User: What surface does this minibinder cover on the acetyltransferase from Mycetocola reblochoni?

Target: MSIDTVRPVSERDFFLWYPLFSRHAGGTDEAPVSDRIAVQLWQWLTTDAEAIQGRLLLGEDGDVRAVAHVRSVPVTTTATRSLVIDDLFAADPSDTAATIALFDAVTTEARDGGYTTVRWQDDVAELGDAGELVEDLWRELPL

Starting binder: GRRRRRRREELDFAAAAARGNEEAWELWRALLEVFRALIDPDSDDEEFERAVERLERRMRRAKDPDGPFVRRLRRMLRNFREEWRRR

Co-folded model of the target and the binder:
């Protein structure tokens, strides 16, 4: 019911977003996420919507309650679009309602936009066993 | 300790941004110009240093040049200059 407080990130949100992202990315007070990583991701989020997009769930006082980073990915063998959630996290890790609310908003947006699936790594405890586990095998060649 | 100091600096950052002043936005935009020069493989020393000079001039003229917002930008700039030297 509060999904109307979800909006895309904007250029002026960096300082509200950064502490949350740093903690999510494994940063600590002693070793936060590097400035290079945070600013690069921010450049993509604010200037290159085809690469990656950000969504914020805002609370009643305008504070950020949750963050999602999503990508639109074509599925070549079916000519459909999947929305990939790269990150989904709440400002307060115990705020499971915020995580679920943002997931629901993102999923609704994807459905309305004609996406056929939403995908995420099976490491979002708040979502439990939602969806179907899909196992993909990838090889990686370091360059 | 160090944990308390870093948390206070982050909160001060958010407080400065929440004030919504045009100076903070222009300082941030100037920092982004330095970053864009850093990541562009075709940038040369003149292009990078010109972006740095624009940011440094704005930081010196800031209303609170020793405040937490400008200190954070200065730390970011130092890191970006170090990366440039390693290119």
């Amino acid at each position: 019911m509060s999904i109307d407080t979800v909006r895309p990130v904007s250029e002026r949100d960096f300082f509200l977003w950064y502490p949350l992202f740093s903690r999510h990315a494994g940063g600590t007070d002693e070793a936060p996420v590097s400035d290079r990583i945070a600013v690069q991701l921010w450049q993509w989020l604010t200037t290159d919507a085809e690469a990656i997009q950000g969504r914020l769930l805002l609370g009643e006082d305008g504070d950020v309650r949750a963050v999602a980073h999503v990508r639109s990915v074509p599925v070549t063998t079916t000519a459909t679009r999947s929305l990939v959630i790269d990150d989904l996290f709440a400002a307060d890790p115990s705020d499971t309602a915020a995580t679920i609310a943002l997931f629901d908003a993102v999923t609704t947006e994807a459905r309305d936009g004609g996406y056929t699936t939403v995908r995420w790594q099976d490491d979002v405890a708040e979502l439990g066993d939602a969806g179907e586990l899909v196992e993909d095998l990838w090889r990686e060649l370091p360059l | 300790g160090r944990r308390r100091r870093r948390r206070r600096e982050e909160l001060d950052f958010a407080a400065a941004a929440a004030r919504g002043n045009e100076e903070a936005w222009e300082l941030w935009r100037a920092l982004l110009e330095v970053f864009r020069a850093l990541i562009d493989p075709d940038s040369d020393d003149e292009e990078f240093e010109r972006a740095v000079e624009r940011l440094e001039r704005r930081m010196r003229r800031a209303k609170d040049p020793d405040g937490p917002f400008v200190r954070r930008l200065r730390r970011m700039l130092r890191n970006f200059r170090e990366e440039w030297r390693r290119r």

Reply: A mostly helical patch and a neighbouring loop, with aromatic side chains flanked by charged ones. All structures and outcomes here come from computation rather than measurement. Each step is compared with the running best, initially the starting binder.

User: Does changing the binder's Ala17 to Gly bring about stronger binding?

Reply: Yes, much stronger binding is predicted. In the binder's first helix, Ala17 rests against target Phe15, which glycine only grazes. Binder Glu10 and Ala14 gain contact with target Tyr18 and Pro19, while binder Arg72 and Met76 lose target Tyr18 and Phe14, respectively. Removing the methyl group may let the helix settle closer. Gly17 is carried forward.

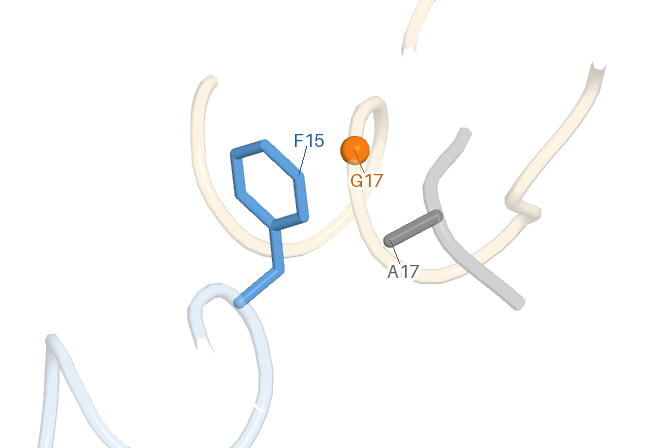
Ala17 to Gly beside target Phe15, with old side chains gray, new ones orange and target residues blue. Throughout, dashed lines are the polar contacts of just the one model drawn; the text counts only contacts that most of the models share.

User: Does Trp28 to Phe make this binder stickier?

Reply: No, less sticky in the prediction, so Trp28 stays. Both rings, on the second helix, lie against target Phe14 and Phe15, and phenylalanine adds target Trp42. Binder Glu10 loses its packing on target Tyr18, but the local contacts don't explain the drop.

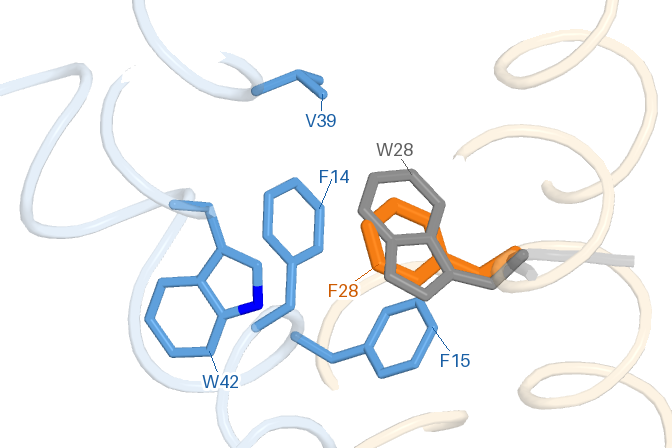
Trp28 to Phe with target Phe14, Phe15, Val39 and Trp42.

User: Before I put Trp25 to Leu on the order sheet, does it hurt binding?

Reply: Yes, predicted binding suffers badly, and Trp25 stays. Leucine still meets target Glu11 and Arg12 from the second helix, but the binder shifts. Despite new contacts elsewhere, including a salt bridge, its first helix loses packing on target Tyr18 and Pro19, which may be the real cost.

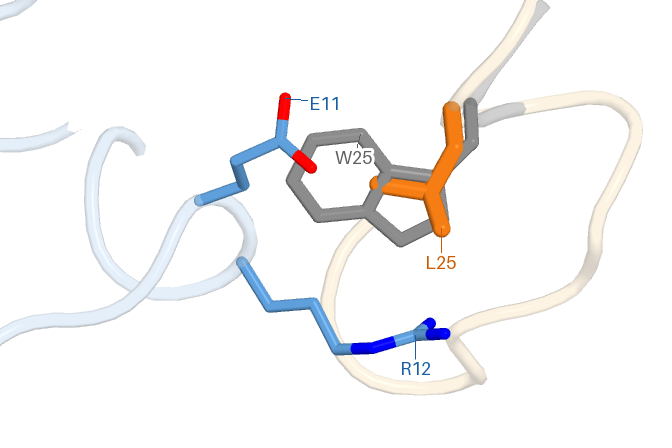
Trp25 to Leu near target Glu11 and Arg12, with the old binder laid onto the new pose.

User: Is the variant with Arg7 to Trp and Leu32 to Thr going to bind worse?

Reply: No, about equally, as modelled. Arg7 sits near the like-charged target Arg23. Tryptophan instead lies against target Ser22, Arg23, Ala31 and Pro32 and hydrogen-bonds to the Glu30 backbone. Binder Leu32 brushes target Val39 and Gln43, threonine only the latter. The added contacts bring no net gain, and neither substitution is kept.

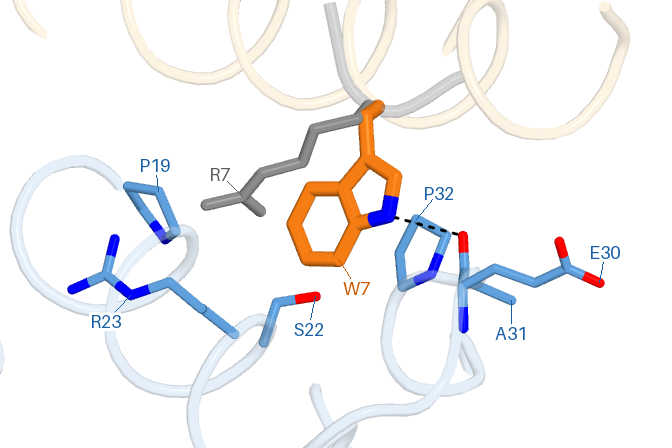
Arg7 to Trp among target Ser22, Arg23, Glu30, Ala31 and Pro32.

User: Classify the effect of Ala18 to Trp with Met76 to Arg: is binding increased, decreased or unchanged?

Reply: Sharply decreased in the prediction, with no reliable placement of the binder. Ala18 lightly touches target Phe15 and Leu16, and Met76, in the fourth helix, leans on target Asp35. Either the bulky ring or the new charge could be responsible. Both are dropped.

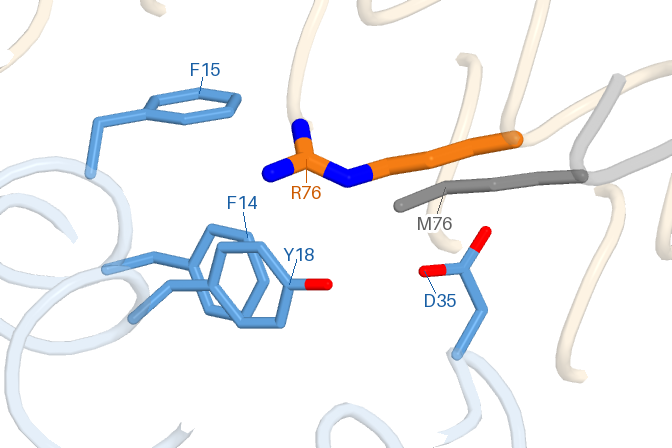
Met76 to Arg with target Phe14, Phe15, Tyr18 and Asp35.

User: Give me a call on Glu83 to Arg: keep, cut or indifferent?

Reply: Cut; predicted binding worsens greatly, and the docking becomes uncertain. Glu83, in the fourth helix, forms a salt bridge with target Arg36. Reversing its charge probably turns that attraction into repulsion.

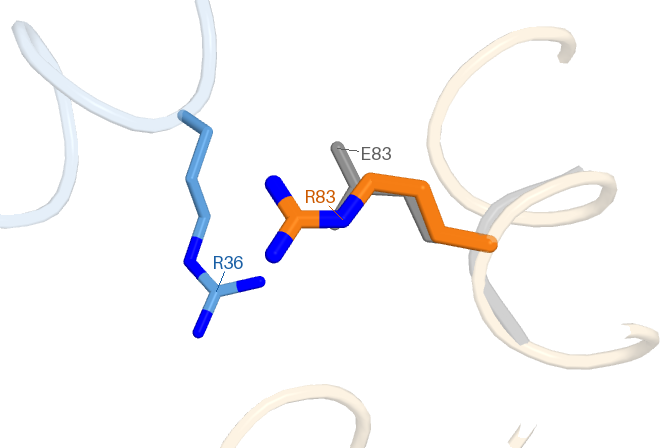
Glu83 to Arg near target Arg36, with the variant laid onto the earlier pose.

User: Does Glu10 to Ile give stronger binding than the running best?

Reply: Yes, stronger binding is expected. Glu10 hydrogen-bonds to target Tyr18 and rests against it. Isoleucine gives up the bond but spans target Tyr18 and Pro32, and binder Met76 also reaches that tyrosine. A nonpolar side chain seems better suited to these two rings. Ile10 is carried forward.

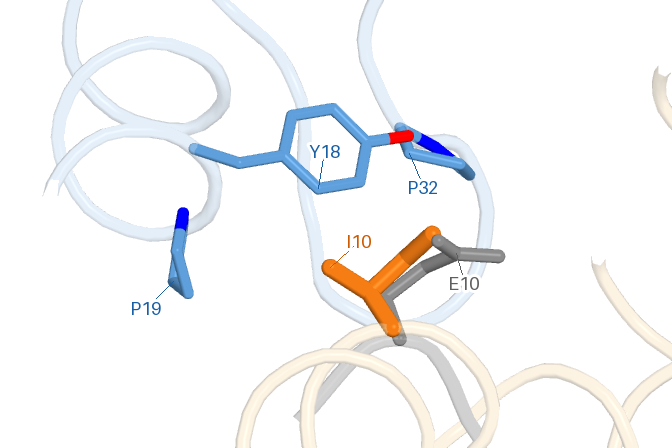
Glu10 to Ile with target Tyr18, Pro19 and Pro32.

User: Does Ala14 to Phe make it stickier?

Reply: No, far less sticky, as computed. Ala14 fits against target Pro19, whereas phenylalanine meets target Phe15. Binder Ile10 and Phe13 both lose target Tyr18, and Phe13 also loses target Phe14. The ring probably props the first helix away from the surface, so alanine stays.

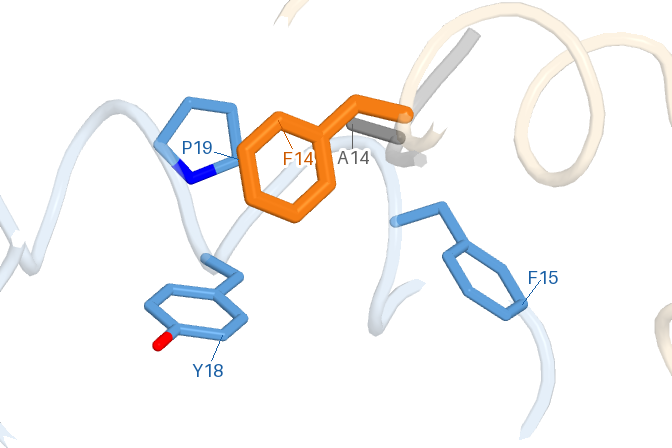
Ala14 to Phe with target Phe15, Tyr18 and Pro19.

User: Would ordering Gly17 to Leu with Glu22 to Trp cost me binding?

Reply: Yes, predicted binding suffers severely, and no dependable binding arrangement emerges. Leucine adds bulk beside target Phe15, while tryptophan removes Glu22's salt bridge to target Arg12. Crowding would fit the earlier preference for glycine over alanine, but the two effects can't be separated. Neither is kept.

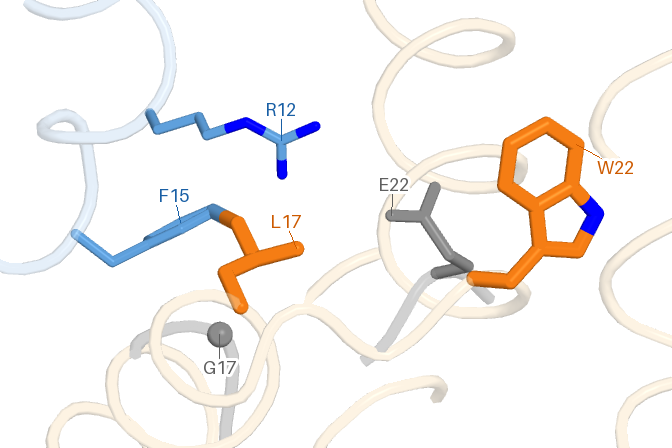
Gly17 to Leu and Glu22 to Trp with target Arg12 and Phe15.

User: Will the variant with Leu11 to Glu and Arg72 to Lys bind worse?

Reply: No, it is predicted to bind better. The binder's position 11 trades a light touch on target Pro19 for one on target Arg23. In the fourth helix, Lys72 keeps the salt bridge to target Asp35 and packs against target Tyr18, where arginine makes a hydrogen bond. Binder Arg6 gains target Pro32, while binder Phe35 loses target Gln43. Both substitutions are carried forward, though neither can be credited alone.

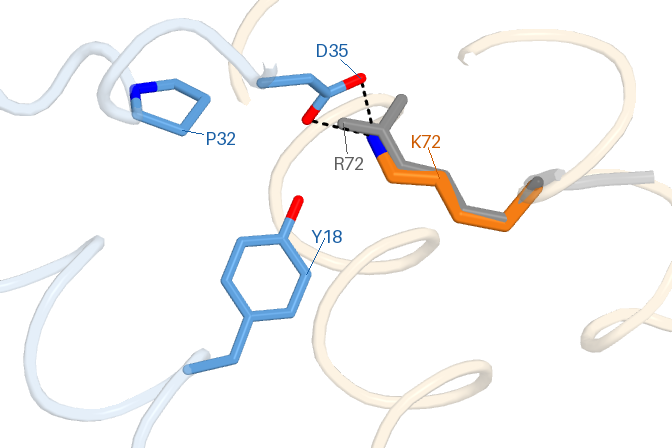
Arg72 to Lys with target Tyr18, Pro32 and Asp35.

User: How would you classify Ala18 to Gln together with Trp25 to Leu?

Reply: Predicted binding is unchanged, so the running best stands. Glutamine turns a slight contact into packing on target Phe15 and Leu16, with a hydrogen bond to the Phe15 backbone. Leu25, like tryptophan, meets target Glu11 and Arg12. Its earlier penalty doesn't appear, perhaps because Gln18 or the substitutions adopted since then steady the binder.

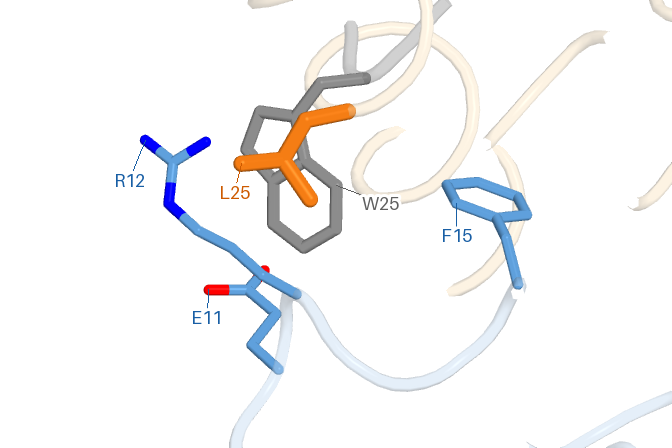
Trp25 to Leu with target Glu11, Arg12 and Phe15.

User: What's your call on Arg6 to Glu with Trp28 to Phe?

Reply: Indifferent; modelled binding is flat, and neither is adopted. Position 6 contacts target Pro32 with either charge, and binder Arg7 now joins it. Phe28 retains target Phe14 and Phe15 and adds Trp42, so the aromatic contact survives.

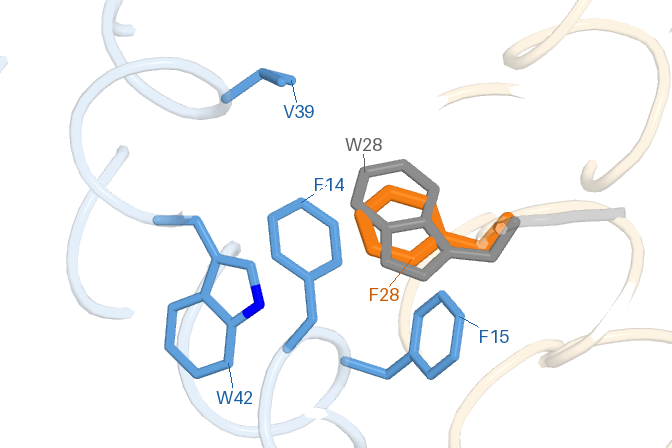
Trp28 to Phe beside target Phe14, Phe15, Val39 and Trp42.

User: Does Ala18 to Gln with Arg81 to Glu strengthen binding?

Reply: No; predicted binding matches the running best, which stays. Gln18 again reaches target Phe15 and Leu16 and makes its backbone hydrogen bond. Position 81, in the fourth helix, has no lasting contact with the target under either charge.

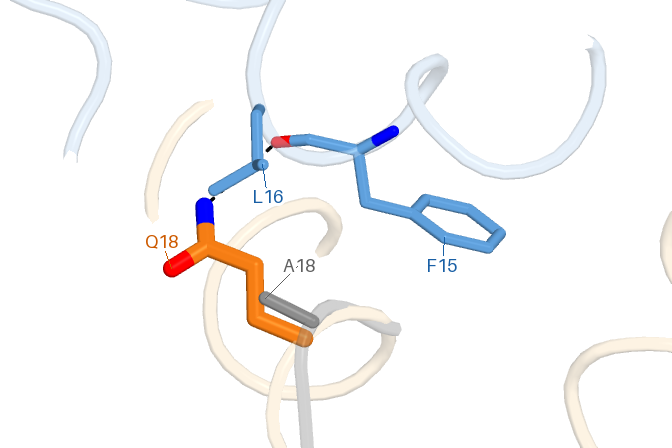
Ala18 to Gln with target Phe15 and Leu16.

User: Does Trp28 to Phe alone make the running best stickier?

Reply: No, about equally sticky in the prediction. Either ring covers target Phe14 and Phe15, and binder Arg36 picks up target Gln43. Trp28 stays, but the earlier cost of phenylalanine appears to depend on the rest of the binder.

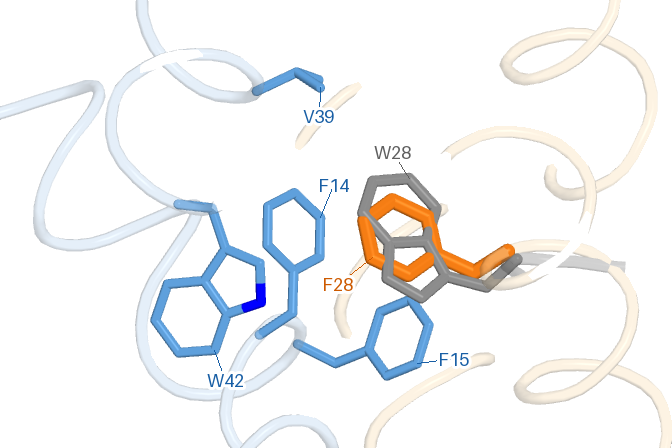
Trp28 to Phe near target Phe14, Phe15, Val39 and Trp42.

User: Before I order Phe35 to Tyr, does it hurt binding?

Reply: No, it's expected to be essentially neutral. Both rings, on the second helix, rest on target Arg36, Val39 and Gln40, and tyrosine adds hydrogen bonds to that arginine and glutamine. These may merely replace bonds to water. Phe35 stays.

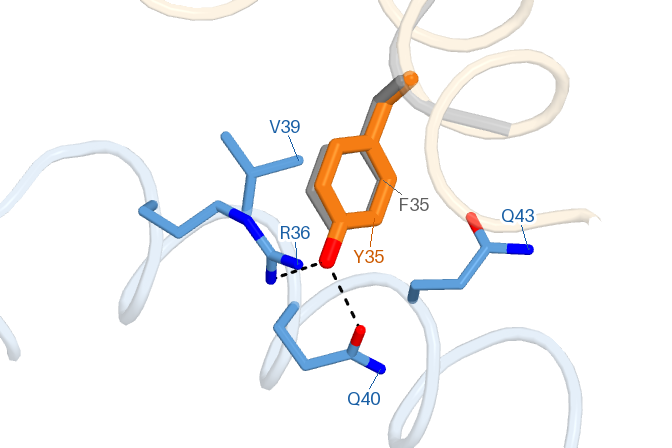
Phe35 to Tyr with target Arg36, Val39, Gln40 and Gln43.

User: Is Ala18 to Gln by itself going to bind worse?

Reply: No, about equally, as computed. Glutamine again adds packing on target Phe15 and Leu16 and the backbone hydrogen bond, while binder Arg36 touches target Gln43. Holding a flexible polar side chain in place may cost as much as it earns. Ala18 stays.

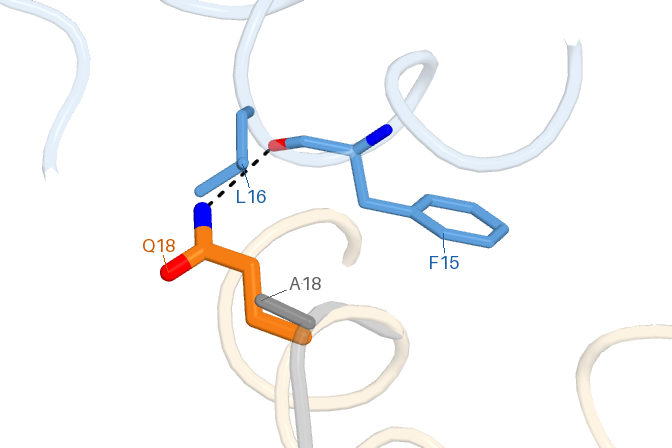
Ala18 to Gln beside target Phe15 and Leu16.

User: Which design comes out best overall?

Reply: The one combining Glu10 to Ile, Leu11 to Glu, Ala17 to Gly and Arg72 to Lys. It is predicted to bind far better than the starting binder, with a confidently modelled interface.

Final binder: GRRRRRRREIEDFAAAGARGNEEAWELWRALLEVFRALIDPDSDDEEFERAVERLERRMRRAKDPDGPFVRKLRRMLRNFREEWRRR

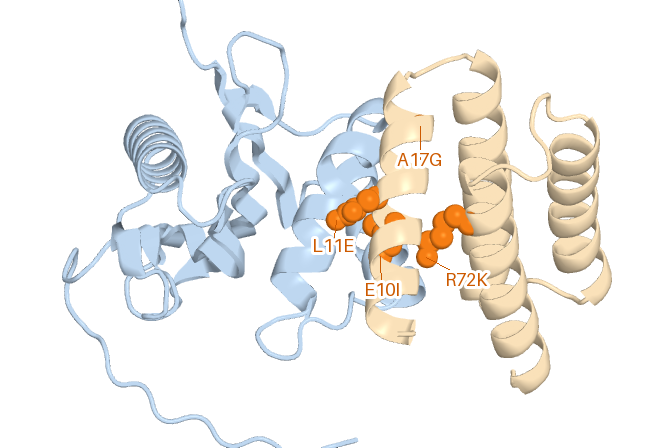
The whole final complex, with the target pale blue, the binder pale orange and side chains that differ from the start as orange spheres.

User: What does this target want from a binder?

Reply: The predictions favor close, largely nonpolar packing over the target's Phe14, Phe15, Tyr18 and Pro19. On the binder, that means small residues at 14 and 17, isoleucine at 10 and an aromatic ring at 28. Binder Phe13, Phe69 and Met76 also cover this patch, and Phe35 and Phe80 cover target Val39. Tryptophan is the safer choice at 25, where leucine is tolerated in only one of two settings.

Around this core, the favored design pairs opposite charges: binder Glu83 with target Arg36, binder Lys72 with target Asp35, and binder Glu22 with target Arg12. Only the first is probed by a lone substitution that removes the pairing.

The predictions argue against a large ring at binder position 14 and a positive charge at 83. Bulk at 17 and tryptophan at 18 are also suspect, though each appears only in a paired change. Extra hydrogen bonds from Gln18 or Tyr35 bring no predicted gain.